# Side-chain replacements in a nanobody directed at a DUF3168 protein

A valine, lying beside an aspartate in one of the target's strands, marked the hydrophobic middle of a site edged by loops and histidines. The target was a DUF3168 domain-containing protein from Alphaproteobacteria, and the binder was a nanobody (VHH). All structures and binding effects below were computed rather than measured, and may be mistaken.

Target sequence: MESALIAELLAAPSVKAKVVKRINWVRRPQGEALPAIVLHVIDRTPDVHHGGASGVVQARVQVDCWAASYAAAKSLARAVETALTARAFSRGAVRFDVILSIAERDDSFEEAGKPVFRTSLDLMVHHAAAS

Starting nanobody: EVQLVESGGGVVQPGGSLRLSCVASRIDFSKSIMAWYRQTPGNQRDWLATILSNGRIYYADSVKGRFTVSRDNAKNTVYLQMNSLRPEDTALYYCRDYNTQYWGQGTLVTVSS

Predicted complex (target, then binder):
């Protein structure tokens, strides 16, 4: 799942144009340029009520869109949504049935005396092995 | 405990129609995100459609234009209207509540001449 999500984001021209290759799981590298994307798996739940026989996995993924301005953070978040949500697709060995944007939150921080902005998307990812 | 009960399955000829129902109990149906899947023996479940609590709907490309999802919050029910049925639509059809991750028992649809 994780590498397939990065690969799909890098295949989207509107995302790649903004972040180039600045997409990472878990941590934003110290000193990395903006804009950048950081993803987190918040929860991954096997099919507990079917014992896994359905082949379907649900994961909750937070996508942090970091930028030097609020407008740039929001623009990156819209590009991420367009690239991932409201469609089914396969990438490598992963079938993505549907990805739903279920929450969005805006924050600001300071780095070296400059404001930095983050728009966080909360995604529900329904996936299975590709056939 | 959560219960999802599918019904409306049966035998139908190619080109025919069926309407499946899924009645949910012991969930907050007005905030539910409901989905339809189908499964053939030896295979994982295939996603067909998802309906959000606000009524927004997403379809798999394989069924878009032939299948329609709707919900009736007063009856705690989600529907799958299947039109122009084909032999490859023969499967066990499941509803799922994404919030609780429960599945129904499934209802069998057979499309044969």

Numbering ran sequentially along each chain rather than by an antibody convention. At the outset, the binder's framework met the target from Asp47 to Val56 and around Arg95, CDR1 and CDR2 lay against target Leu100, and CDR3 reached target His49 and His126. Each step altered the current lead, initially the starting nanobody, and was compared with it.

## CDR3 and binder position 56

Step 1 combined p.Arg96Thr + p.Tyr98Arg + p.Tyr102Val in CDR3. Binder Arg96 had grazed target Asp47 and Val56, Tyr98 had rested on target Val98, Leu100 and His126, and Tyr102 on target His49. The set was predicted to yield a much looser binder. No reliable pose emerged, and the loss could not be assigned to any one replacement.

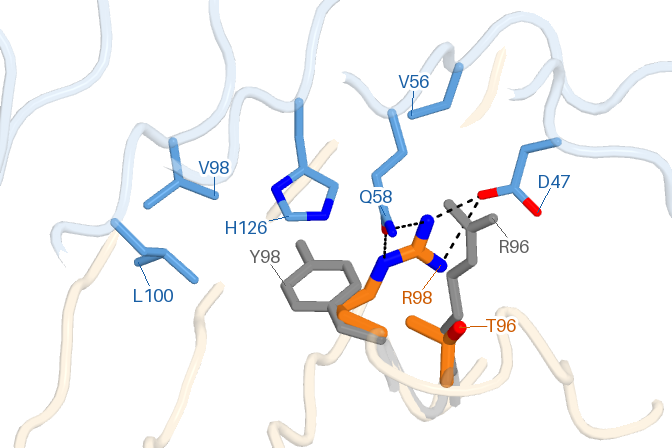
Close-up of p.Tyr98Arg and p.Arg96Thr, with old side chains in gray, new ones in orange and target residues, including Asp47, Val98 and His126, in blue. Here and below, any dashes link polar atoms that lie close in one sampled model; the discussion ignores those that don't recur across predictions.

Step 2, p.Arg96Phe + p.Tyr98His + p.Tyr102His, removed the same side chains from the same target neighbours. Modelled affinity showed a large loss, and the binder again could not be placed with confidence. Rings at all three positions apparently did not substitute for the original arginine and tyrosines.

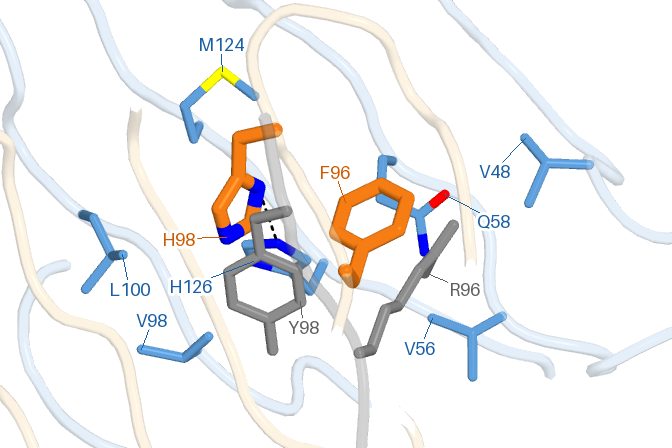
The replacements p.Tyr98His and p.Arg96Phe near target Val56, Val98, Leu100 and His126.

Step 3, p.Arg56Lys, changed a CDR2 residue that had no stable contact with the target. The predicted interface became weaker. Lysine also found no partner, but binder Thr50 met target Leu100, while binder Tyr37 left target Val56 and binder Tyr98 left target Val98. The effect therefore seemed indirect.

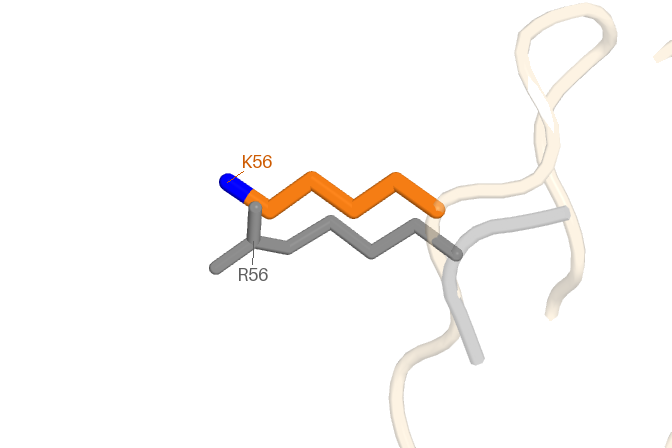
The replacement p.Arg56Lys, with no target residue near enough to draw.

Step 4 introduced p.Thr100Phe at a CDR3 residue whose backbone had hydrogen-bonded to target His49. This yielded a looser binder in the prediction, with no dependable pose. The bulky ring may have disturbed the loop shape that presented this backbone.

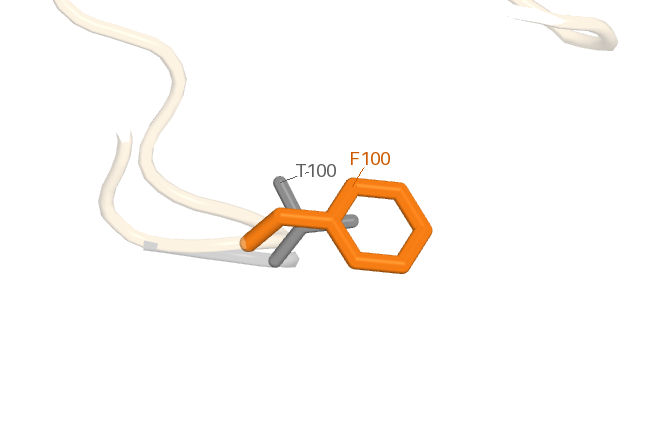
The replacement p.Thr100Phe, with no target residue within drawing range.

Step 5 joined p.Arg56Lys + p.Asn99Thr + p.Gln101Asn. Of the old residues, only CDR3 Gln101 had steady partners, target Thr45 and Gln58. The binder showed a computed loss in affinity. Its Lys56 and Thr99 made no lasting contact, and the shorter Asn101 only brushed target Asp47 and Gln58. Reduced reach may have contributed, although the lysine had already been unfavorable alone.

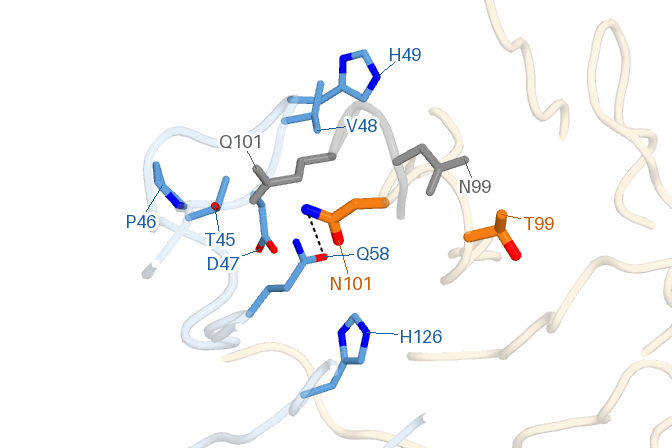
The replacements p.Gln101Asn and p.Asn99Thr near target Thr45, Asp47, His49 and Gln58.

Step 6, p.Tyr102Arg, removed the ring that lay against target His49. The modelled interface became neither stronger nor weaker, and the lead was retained. Arginine made only glancing contact with the histidine, suggesting that the tyrosine's packing had added little.

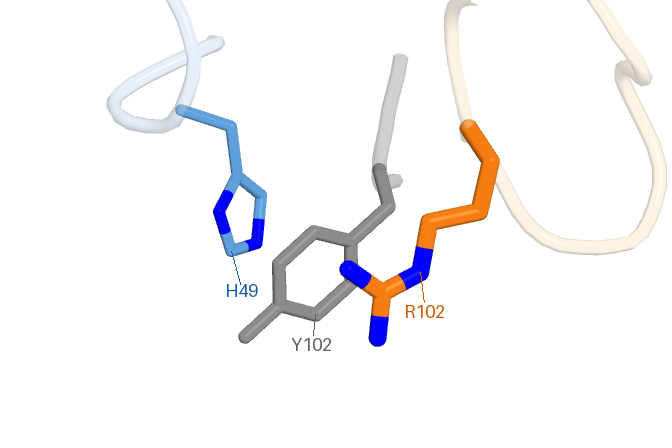
The replacement p.Tyr102Arg beside target His49.

Step 7, p.Gln101Tyr, enlarged the residue that had met target Thr45 and Gln58. It was predicted to yield a looser binder. Tyrosine packed against target Gln58 and Met124 but no longer against Thr45; a rigid ring perhaps suited this partly polar spot less well than an amide.

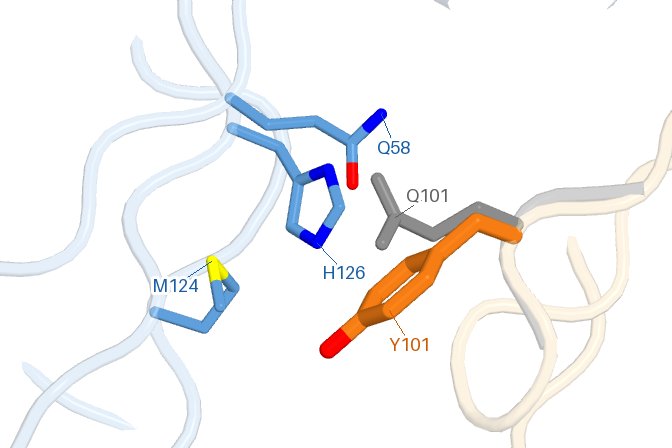
The replacement p.Gln101Tyr near target Gln58, Met124 and His126, with the old binder superposed on the new pose.

## The face around target Val98 and Leu100

Step 8 comprised p.Thr50Leu + p.Tyr58Pro + p.Tyr102Phe. In CDR2, Thr50 had skimmed target Val98 and Tyr58 had covered target Ala86 and Leu100; Tyr102 in CDR3 had touched target His49. Predicted affinity fell. Binder Leu50 now packed on target Val98, Phe102 kept the His49 contact and Pro58 had no steady partner. Binder Leu52 also reached target Ala86, while binder Tyr37 lost target Val56. Proline, which restricts the backbone, may have distorted CDR2, but it was not tested alone.

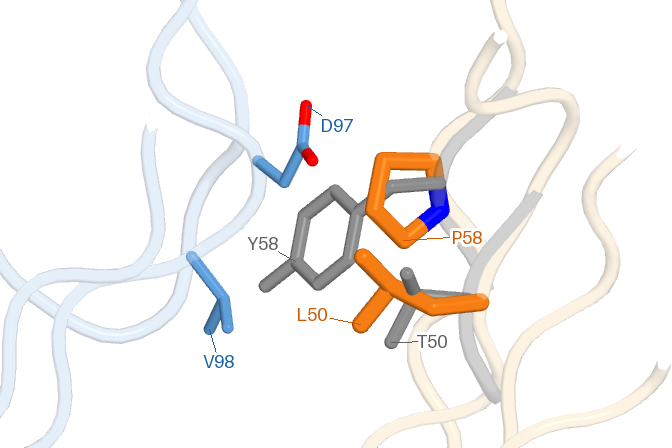
The replacements p.Tyr58Pro and p.Thr50Leu near target Asp97 and Val98, with the old binder overlaid on the new pose.

Step 9, p.Ile33Leu, altered the CDR1 residue resting on target Leu100. The computed interface became weaker. Leucine only grazed target Leu100 and Ile102. Because the two side chains are isomers, the position of the branch probably mattered more than hydrophobicity.

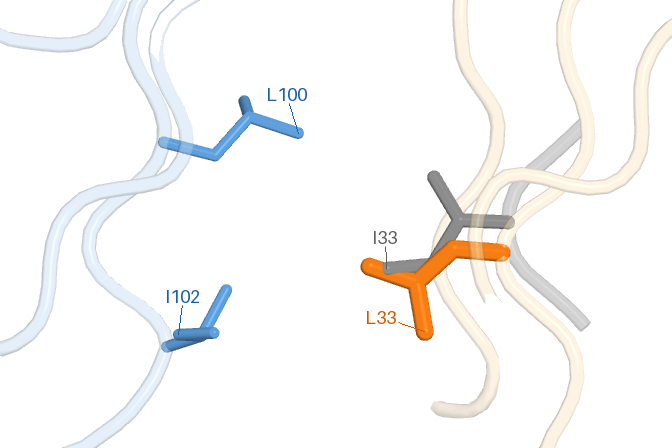
The replacement p.Ile33Leu beside target Leu100 and Ile102.

Step 10 applied p.Tyr98Arg alone, removing the ring from target Val98, Leu100 and His126. The model gave a far looser binder and no trustworthy pose. A flexible, charged side chain was presumably a poor cover for this largely nonpolar patch, and it could by itself have accounted for the result of step 1.

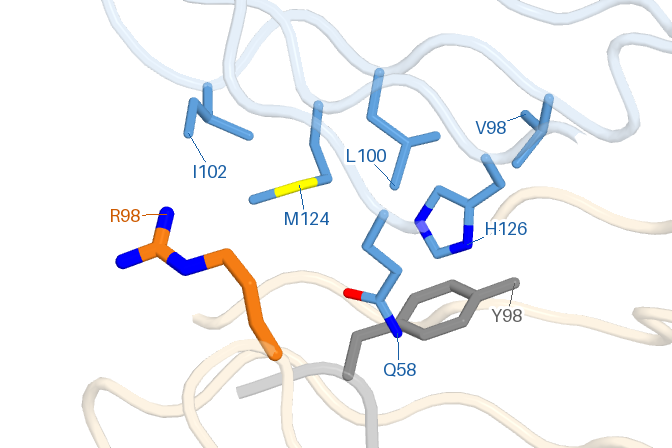
The replacement p.Tyr98Arg near target Val98, Leu100, Met124 and His126.

Step 11, p.Tyr58Asp, shortened the CDR2 residue lying on target Ala86 and Leu100. The binder showed a predicted gain in affinity and became the current lead. Its Asp58 hydrogen-bonded to the backbone of target Ala88, and its Arg56 to that of target Ala86. Binder Tyr37 moved from target Val56 to Asp97, and binder Trp103 left target Ser54. A small polar side chain plausibly let CDR2 settle against the backbone of the target's loop.

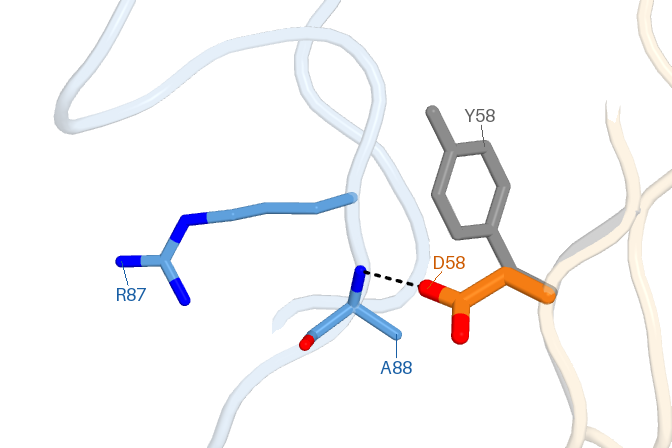
The replacement p.Tyr58Asp near target Arg87 and Ala88, with the old binder superposed on the new pose.

## CDR3 against target Asp47, His49 and His126

Step 12 made p.Arg96Tyr in the lead carrying Asp58. The arginine had lightly touched target Asp47, Val56, Gln58 and His126. The predicted interface became much weaker, even though tyrosine packed on target His126. The positive charge near target Asp47 had probably mattered more than the light contacts implied, and steps 1 and 2 had removed it too.

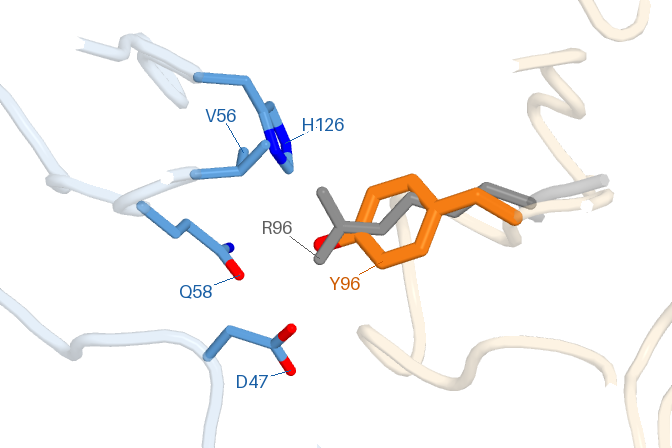
The replacement p.Arg96Tyr among target Asp47, Val56, Gln58 and His126.

Step 13, p.Tyr102Gly, deleted the side chain resting on target His49. It yielded a binder predicted to be equivalent to the current lead, which was kept. Glycine made no stable contact, so this ring appeared dispensable, in agreement with step 6.

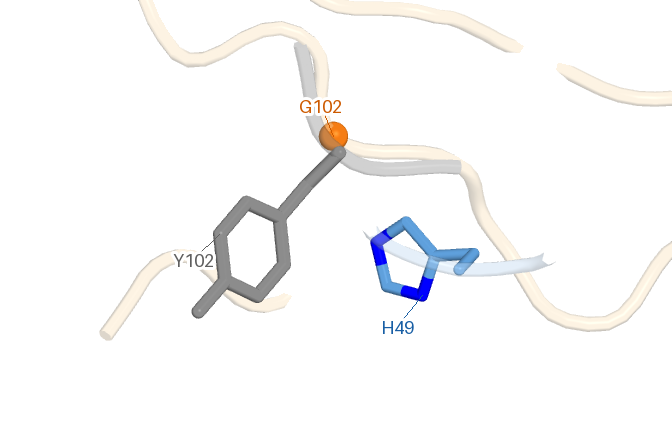
The replacement p.Tyr102Gly next to target His49.

Step 14 combined p.Arg56Phe + p.Tyr98Trp + p.Tyr102Arg. Binder Arg56 had bonded to the backbone of target Ala86, Tyr98 had lain on target Val98 and His126, and Tyr102 on target His49. Computed affinity dropped sharply, and the pose was uncertain. Since Arg102 had been tolerated earlier, the likelier causes were loss of the hydrogen bond, crowding by tryptophan, or both.

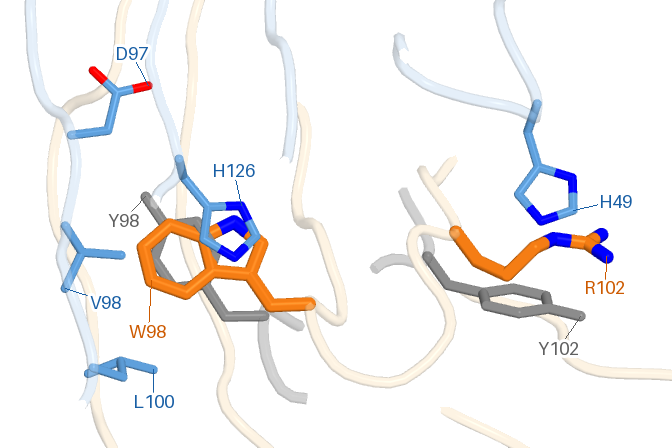
The replacements p.Tyr98Trp and p.Tyr102Arg near target His49, Val98, Leu100 and His126.

## CDR2 and the loop at target Ala86

Step 15 introduced p.Leu52Phe at a CDR2 residue that by then only brushed target Ala86. The modelled interface became stronger, and this design took over as the current lead. Phenylalanine packed against target Ala86 and Val98, and binder Gln101 gained contact with target His126. The larger ring probably filled a nonpolar gap between the target's loop and strand.

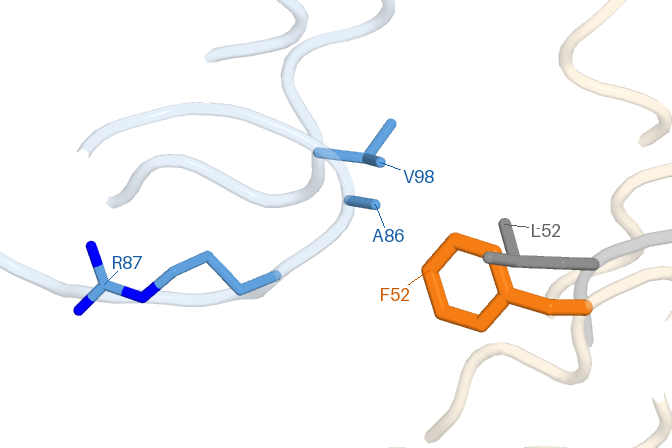
The replacement p.Leu52Phe near target Ala86, Arg87 and Val98.

Step 16, p.Thr50Ser, removed a methyl group from a CDR2 residue in marginal contact with target Asp97. It was predicted to yield a much looser binder. Serine kept the same light contact, and binder Tyr102 left target His49. These changes did not explain so large a loss.

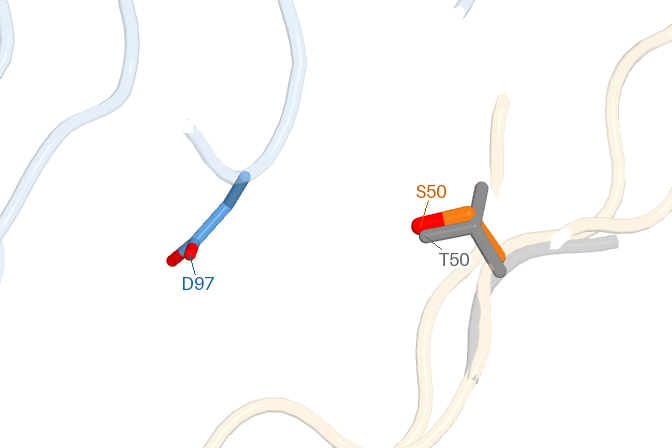
The replacement p.Thr50Ser beside target Asp97.

Step 17 applied p.Arg56Lys + p.Asp58Thr + p.Gln101Asn. Binder Arg56 had bonded to the backbone of target Ala86, Asp58 now only skimmed target Ala86, Arg87 and Ala88, and Gln101 had packed on target Gln58 and His126. The binder showed a gain in computed affinity and became the current lead. Its Lys56 preserved the backbone bond, Thr58 lightly touched target Ala86 and Arg87, and Asn101 both packed against and hydrogen-bonded to target Gln58. That new bond may have helped, but no replacement was isolated. Lys56 and Asn101 had both appeared in the unfavorable step 5, so their effects probably depended on the surrounding residues.

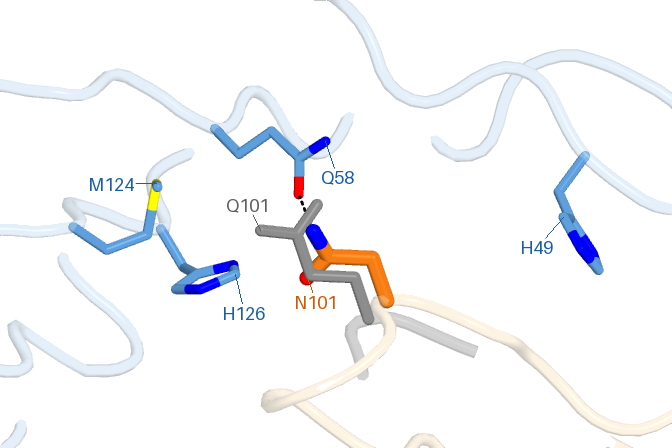
The replacement p.Gln101Asn near target His49, Gln58, Met124 and His126.

Step 18, p.Phe52Ile, exchanged the ring spanning target Ala86 and Val98 for a branched aliphatic side chain. The predicted interface became far weaker. Isoleucine held no steady contact, and binder Trp103 lost target Val56. Like the original leucine, isoleucine seemed too short to bridge the gap.

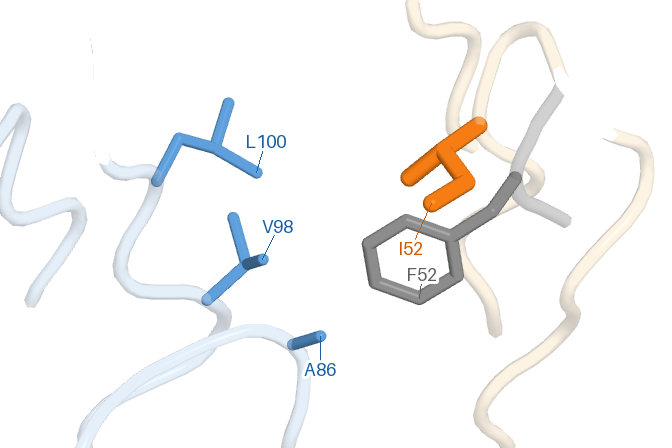
The replacement p.Phe52Ile near target Ala86, Val98 and Leu100.

## The assembled interface

The best design came from step 17 and differed from the start by p.Leu52Phe + p.Arg56Lys + p.Tyr58Thr + p.Gln101Asn. It was predicted to bind far better than the starting nanobody, with a confidently modelled interface.

Final nanobody: EVQLVESGGGVVQPGGSLRLSCVASRIDFSKSIMAWYRQTPGNQRDWLATIFSNGKITYADSVKGRFTVSRDNAKNTVYLQMNSLRPEDTALYYCRDYNTNYWGQGTLVTVSS

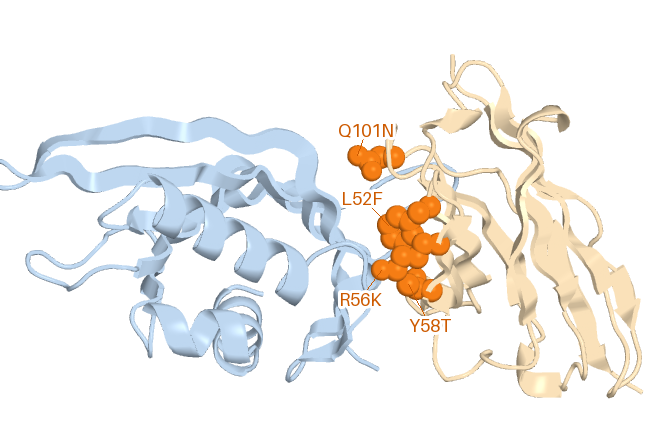
The whole final complex, with the target in pale blue, the binder in pale orange and side chains that differ from the start as orange spheres.

Much of the modelled interface lay on framework residues that were never varied. Binder Gln44 bonded to the backbone of target Ala129, Arg45 made backbone hydrogen bonds to target Ser54 and Arg95, and Asp46 formed a salt bridge with that arginine. Binder Tyr37 and Trp47 flanked target Asp97, and binder Trp103 engaged target Asp47 and Val56.

In the CDRs, the predictions favored aromatic cover for target Val98, supplied by binder Phe52 toward Ala86 and binder Tyr98 toward His126. They also favored binder Ile33 on target Leu100, and binder Arg96, which ended in a salt bridge with target Asp47. The polar margins suited a small polar residue at binder position 58, a hydrogen-bond donor at 56 facing the backbone of target Ala86, and an amide at 101 facing target Gln58. Binder position 102 tolerated both arginine and glycine.

The predictions argued against losing the charge at binder position 96, putting arginine at 98, shrinking the ring at 52 or adding bulky aromatics at 100 or 101. They also disfavored leucine at 33 and serine at 50, where even conservative replacements lowered the expected affinity.